# Side-chain changes in a nanobody against a bacterial thioesterase

Target, a bacterial thioesterase: MSQPEHLRSDYVHFQPITTRWHDNDLYGHVNNVVYYGFFDSAVNTYLIEVGGLDIHEGEVIGFVVSSSCDYFASIAFPERIEVGLRVSKLGNSSVQYELAIFKQGEDEACAAGRFVHVFVDRASNRPVPIPETLRQALARLLRD

Starting nanobody (numbered sequentially along the chain): EVQLVESGGGLVQAGGSLRLSCVASGIDIEDDIMAWYRQPPGNERDWVATIDDDEGHYADSVKGRFTVSRDNAKNTLYLQMNSLEPEDTATYYCWDVDNDIWGQGTLVTVSS

Co-folded model of the target and the binder:
């Protein structure tokens, strides 16, 4: 028996995501490539809205150095979904996110992902310490 | 006491291959996210590759030519570089992302 690992209660923050007509492929389900977009949107929405990330003029940006996704059950437009998010590791310059997709009202994930960001200086691309405001926002999601 | 030491750099002709090593001491890198960065002469340091749970991730400029791997028994990270181009000339750095520890770098020069 495999592990049931990814329950709604395992996550801290939830981002509603609107599925769209064109998210479905010709077989009537959301294409796997689109799942990464849902994760990316959830993470960046949190960083912008809670963390104060300035994607246009900020000196520090997040750079993805690792990403993965496991698929357990299909989703389809027009189902209502949300992305669950937590932080499993918070380093000096890096953060590891744990992510999952849930259908509204369901406790078991349809998919689970892991993203790793390294925060870098926009001009030099060198890794830098996570800015204090971003660190505080990410620390709220910490659940080891 | 804790350090990462790169080796294997040197002069190589375009089209050639090199394998870089990064030996860790004072820490165990088995479960860590590890990365390779490079700094071309007079330019910014650029990401090259990351290994996470034995899966490699690569910058577009090196994809298909470079392979990152590790040998946990030797506590060593590797970068296999094939089909080298003059644009690959740089100092290559090993980085333990989880512990935020950098190596000293090893110079790779690719001649045309």
């Amino acid at each position: 028996m495999s592990q049931p690992e990814h329950l709604r209660s395992d996550y801290v923050h939830f981002q509603p995501i609107t599925t769209r007509w064109h998210d479905n492929d010709l077989y009537g389900h959301v294409n796997n490539v689109v799942y990464y977009g849902f994760f990316d949107s959830a993470v960046n929405t949190y960083l912008i809205e809670v963390g104060g990330l300035d994607i246009h003029e900020g000196e520090v940006i997040g750079f993805v150095v690792s990403s993965s996704c496991d698929y357990f059950a299909s989703i389809a437009f027009p189902e209502r979904i949300e992305v669950g998010l937590r932080v499993s590791k918070l380093g000096n310059s890096s953060v590891q996110y744990e992510l999952a997709i849930f259908k509204q009202g369901e406790d078991e994930a349809c998919a689970a992902g892991r993203f790793v960001h390294v925060f870098v200086d926009r001009a030099s691309n060198r890794p830098v310490p996570i800015p204090e405001t971003l660190r505080q926002a990410l620390a709220r999601l910490l659940r080891d | 006491e804790v350090q990462l030491v790169e080796s294997g750099g040197g002069l190589v002709q375009a089209g050639g291959s090199l394998r870089l090593s990064c030996v860790a001491s004072g820490i165990d890198i088995e479960d860590d996210i590890m990365a390779w960065y490079r700094q071309p002469p007079g330019n910014e340091r650029d990401w090259v590759a990351t290994i996470d749970d034995d899966e490699g991730h690569y910058a577009d400029s090196v994809k298909g030519r470079f392979t990152v791997s590790r040998d946990n028994a030797k506590n060593t990270l590797y970068l296999q570089m094939n089909s080298l181009e003059p644009e690959d000339t740089a100092t290559y750095y090993c980085w333990d992302v989880d512990n935020d520890i950098w190596g000293q770098g090893t110079l790779v020069t690719v001649s045309s």

All structures and effects on binding described here came from computation, not experiment.

## Round 1: T50Y

Thr50, in the nanobody's CDR2, packed against target Val65. With tyrosine in its place, predicted affinity decreased sharply. The variant had no reliable binding pose, perhaps because the aromatic ring was too large for the space beside Val65. The starting design remained the parent sequence.

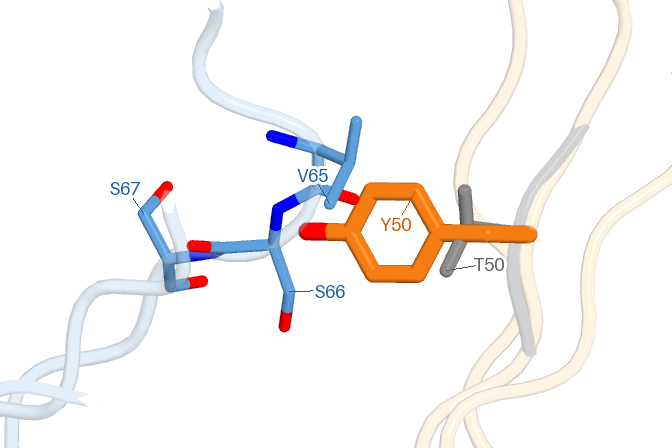
T50Y, overlaid on the earlier design's pose near target Val65, Ser66 and Ser67, with the old side chain gray, the new one orange and target residues blue. Dashes in these pictures mark polar contacts in a single prediction; the description keeps to bonds found in a majority of the models.

## Round 2: D52T/V97Y

CDR2 Asp52 hydrogen-bonded to target Ser66 and formed a salt bridge with Arg114, while CDR3 Val97 grazed target Ser94 and Val118. The double variant was expected to be a much weaker binder and was discarded. No dependable pose emerged; altered polar contacts at 52 or crowding at 97 could have been responsible.

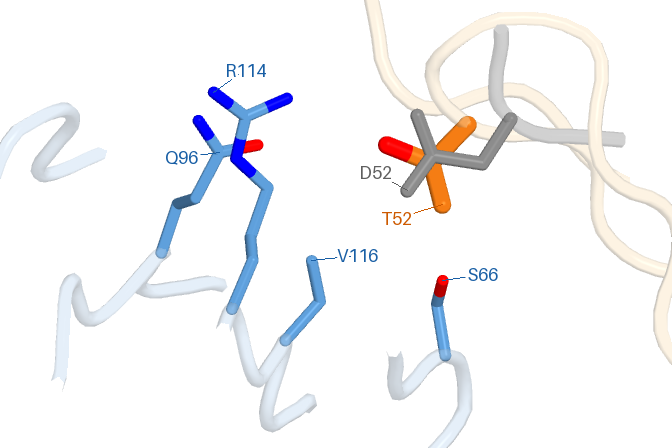
D52T beside target Ser66, Gln96, Arg114 and Val116.

## Round 3: I33L/D100S

Ile33 in CDR1 rested on target Val116, and Asp100 in CDR3 hydrogen-bonded to target Asn92. Together, the changes were predicted to diminish binding greatly, so neither was kept. The complex could not be modelled with confidence. Leucine branches differently from isoleucine, and serine has less reach than aspartate, so either contact might have suffered.

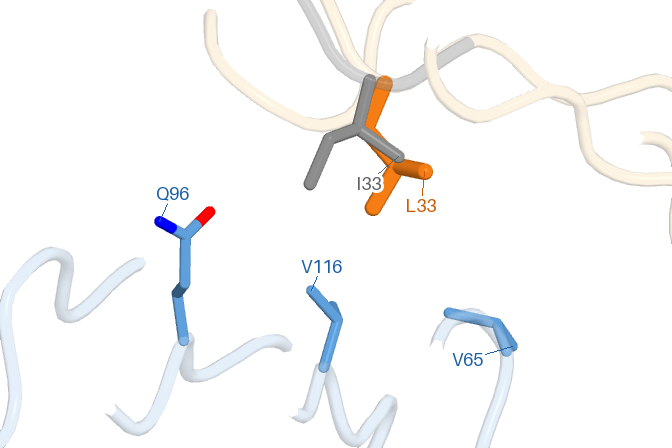
I33L near target Val65, Gln96 and Val116.

## Round 4: E55N

Glu55 in CDR2 had no lasting contact with the target. Replacing it left predicted affinity essentially unchanged, and the parent sequence was retained. Asn55 made no stable contact either, suggesting that the charge here mattered little in this setting.

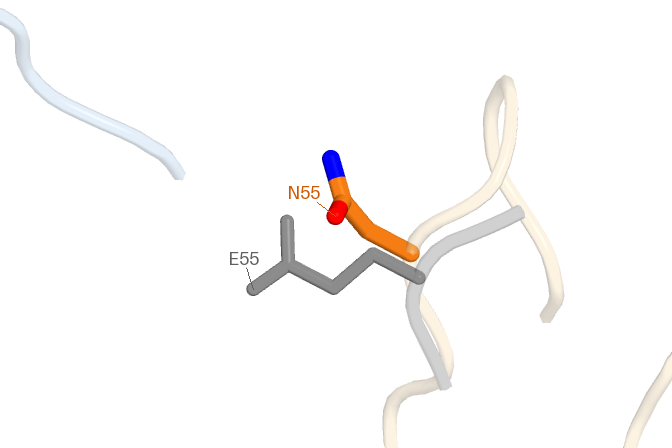
E55N, with no target residue close enough to be drawn.

## Round 5: D31Q/D98S

Two nanobody aspartates lay near target Lys89: Asp31 in CDR1 brushed it, and Asp98 in CDR3 formed a salt bridge with it. The modelled interaction got weaker, and the pair was dropped. Gln31 had no consistent contact, and Ser98 only skimmed target Lys89, Gly91 and Ser94. A new hydrogen bond from the nanobody's Val97 backbone to Ser94 apparently could not offset the loss of negative charge around the lysine.

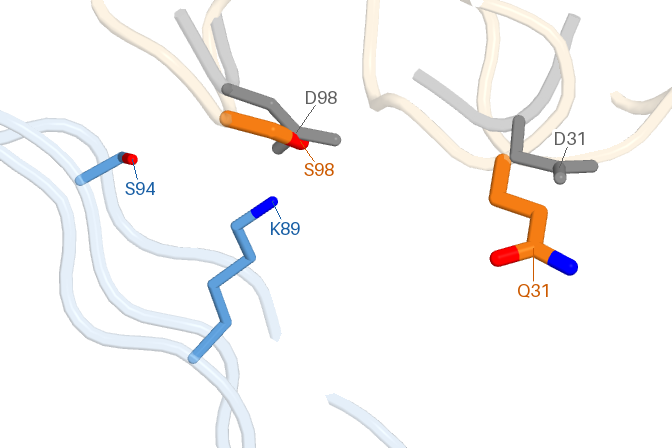
D31Q/D98S with target Lys89 and Ser94.

## Round 6: W95K

Trp95, at the base of CDR3, packed against target Ser93, Val118 and Pro127. Lysine here caused a large decrease in predicted affinity and was rejected. No convincing pose remained, probably because a flexible, charged chain could not replace a broad ring on this largely nonpolar patch.

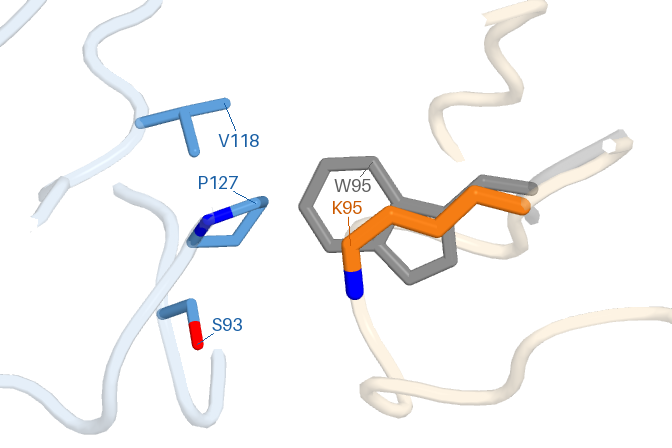
W95K against target Ser93, Val118 and Pro127.

## Round 7: D98S/D100G

These changes replaced the CDR3 aspartates that paired with target Lys89 and hydrogen-bonded to target Asn92. The result was expected to be a far weaker binder and was set aside. Its placement on the target was uncertain. Removing both carboxylates may have unmoored the loop, and glycine may also have made it more flexible.

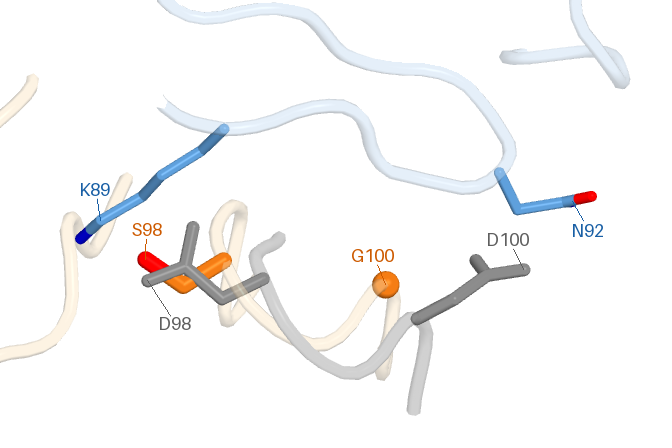
D98S/D100G near target Lys89 and Asn92.

## Round 8: D31K/T50V

Nanobody Asp31 lightly touched target Lys89, and Thr50 sat against target Val65. Predicted affinity fell steeply, leaving the parent sequence in place. With no trustworthy pose, the cause was unresolved: Lys31 could have repelled Lys89, while valine kept threonine's shape but lacked its hydrogen-bonding hydroxyl.

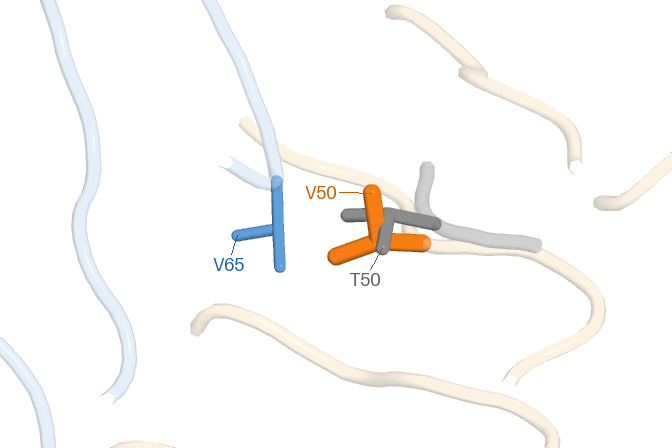
T50V beside target Val65.

## Round 9: D52N/E55N

Both CDR2 acids became amides, Asp52 having engaged target Ser66 and Arg114, and Glu55 having lacked a regular partner. This combination was predicted to boost binding and became the parent sequence. Asn52 hydrogen-bonded to target Gln96, the nanobody's Asp53 took over the salt bridge to Arg114, and Asn55 remained free. Since E55N alone had been neutral, D52N was the likelier cause. Unlike aspartate, asparagine can donate as well as accept hydrogen bonds, which may have suited Gln96.

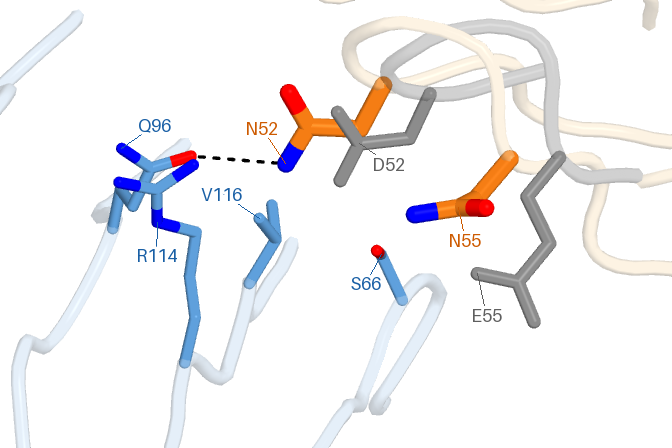
D52N/E55N with target Ser66, Gln96, Arg114 and Val116.

## Round 10: V97I

Val97 in CDR3 made only glancing contact with target Ser94 and Val118. With isoleucine, predicted affinity increased, and the change was carried forward. Ile97 kept those light contacts and also reached target Val65. Its extra carbon plausibly filled a little space between the target valines, although such faint contacts offered only a partial explanation.

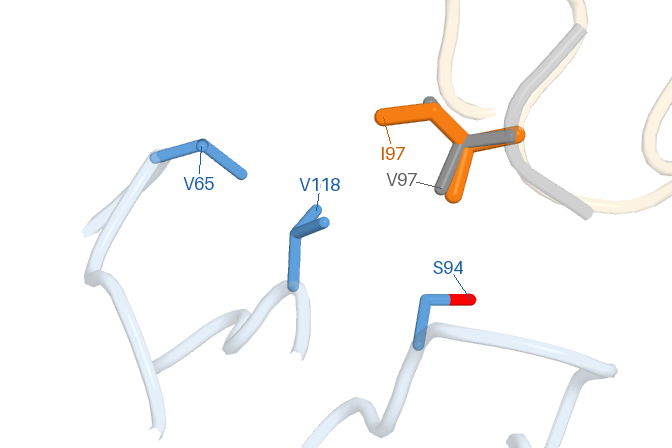
V97I among target Val65, Ser94 and Val118.

## Round 11: N52D/H57T

In CDR2, Asn52 hydrogen-bonded to target Gln96, while His57 hydrogen-bonded to target Ser66 and lay against Ser66 and Ser67. The modelled interaction weakened, so the parent sequence stood. Asp52 formed a salt bridge with target Arg114, and Thr57 packed on Val65 and Ser66. Both earlier hydrogen bonds were gone, and either loss could have outweighed these new contacts.

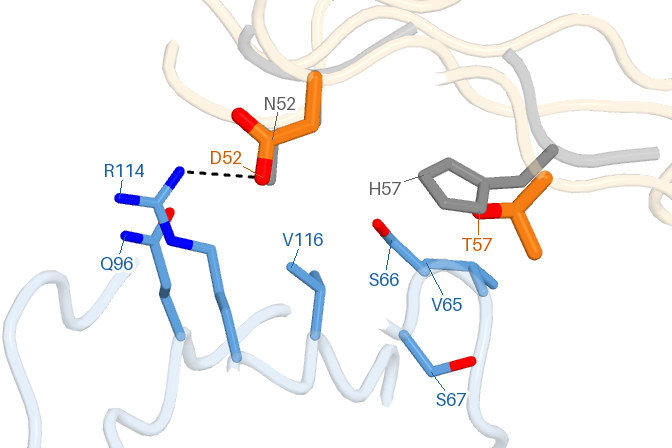
N52D/H57T near target Val65, Ser66, Ser67, Gln96, Arg114 and Val116.

## Round 12: D53G/H57N

Nanobody Asp53 held the salt bridge to target Arg114, and His57 contacted target Ser66 and Ser67. The variant was expected to be a stronger binder and became the new parent sequence. Gly53 made no persistent contact, but Asn57 and the previously idle Asn55 each hydrogen-bonded to Ser66 and the backbone of Ser67. Glycine's flexibility, the smaller amide at 57, or both may have let CDR2 settle against this strand.

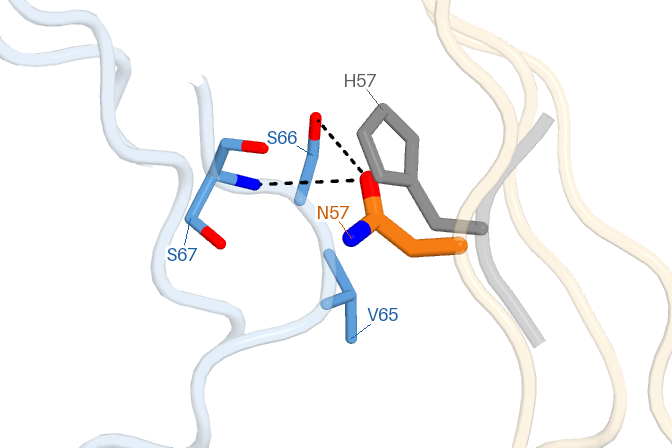
H57N beside target Val65, Ser66 and Ser67.

## Round 13: I33D

Ile33 in CDR1 now packed on target Gln96 as well as Val116. Aspartate was predicted to diminish binding severely and was not adopted. No credible pose was found. The change probably removed hydrophobic packing and placed a charge where shedding water would be costly.

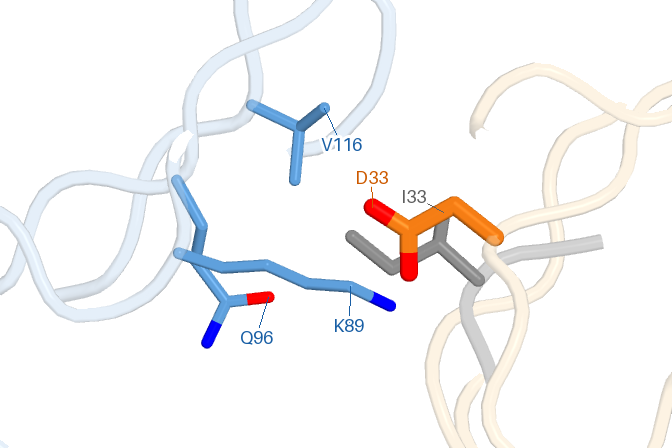
I33D near target Lys89, Gln96 and Val116.

## Round 14: N52D/N99D

Nanobody Asn52 was hydrogen-bonded to target Gln96, whereas Asn99 in CDR3 had no regular target contact. Predicted affinity decreased, and both changes were discarded. Asp99 found no partner. Asp52 left Gln96 for target Ser66 and Arg114, and nanobody Asn55 lost its hydrogen bond to Ser66. This pointed toward position 52, though the pair could not establish that.

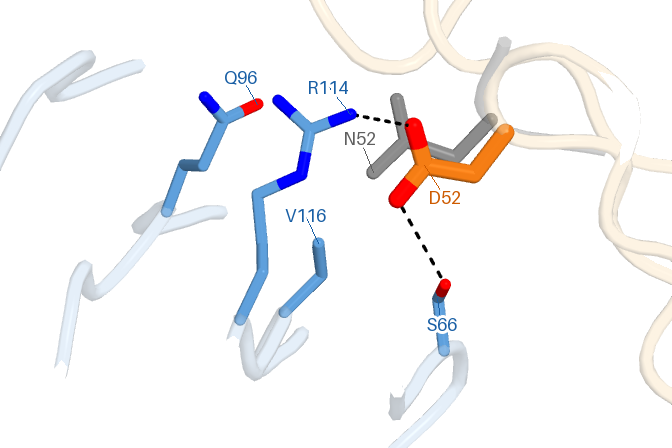
N52D with target Ser66, Gln96, Arg114 and Val116.

## Round 15: N52D

Here Asn52, the nanobody's partner for target Gln96, was changed alone. The modelled interaction got weaker, and asparagine was retained. Asp52 again bonded to target Ser66 and Arg114, and nanobody Trp102 gained packing on target Pro127, but Asn55 again lost its bond to Ser66. N52D was thus sufficient for a predicted loss, perhaps because it both gave up Gln96 and competed with Asn55 for the serine.

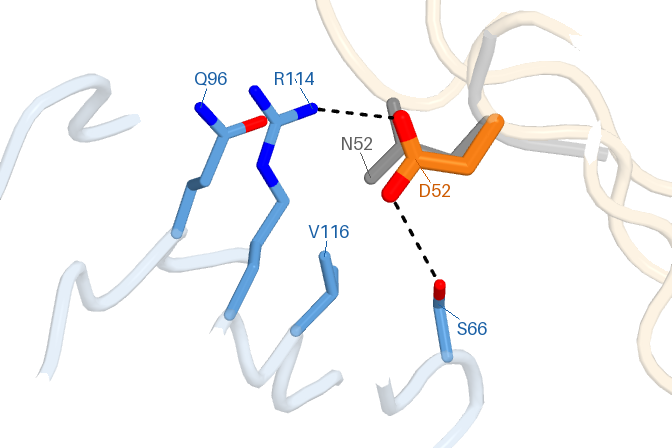
The single change N52D beside target Ser66, Gln96, Arg114 and Val116.

## The resulting design

The best design came from round 12 and carried D52N/D53G/E55N/H57N/V97I. It had a confidently modelled interface and was expected to be a much stronger binder than the starting nanobody.

Final nanobody: EVQLVESGGGLVQAGGSLRLSCVASGIDIEDDIMAWYRQPPGNERDWVATINGDNGNYADSVKGRFTVSRDNAKNTLYLQMNSLEPEDTATYYCWDIDNDIWGQGTLVTVSS

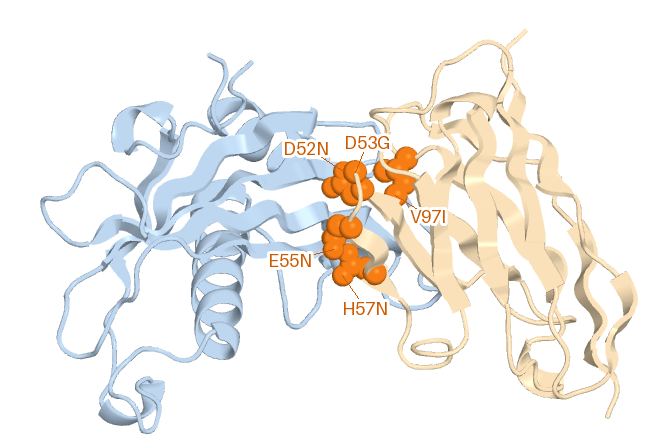
The whole final complex, with the target pale blue, the nanobody pale orange and side chains that differ from the start as orange spheres.

## What this target wants from a binder

The predictions favored nonpolar side chains of suitable size over the target's hydrophobic residues. Nanobody Trp47 covered target Phe63 and Val65, Ile33 covered Val116, and Trp95 lay on Val118 and Pro127, with Tyr37 also on Pro127. The framework residues Trp47 and Tyr37 were never varied. Isoleucine was preferred to valine at 97. Small, polar Thr50 suited target Val65, packing on it and hydrogen-bonding to its backbone in the final model.

Around target Ser66, Ser67 and Gln96, the models favored neutral hydrogen-bonding groups: asparagines at nanobody positions 52, 55 and 57, accompanied by Gly53. Of these, only the preference at 52 was shown by a single change. At target Lys89 and Asn92, they favored keeping nanobody Asp98 and Asp100, with Asp31 nearby bonding to Lys89 through its backbone, although this evidence came from paired changes.

The predictions argued against aspartate at nanobody position 33, lysine at 95, a bulky ring at 50 and stripping the acids near target Lys89. They also disfavored restoring aspartate at 52 to reach target Arg114, a salt bridge that appeared to be worth less than the hydrogen bonds it displaced.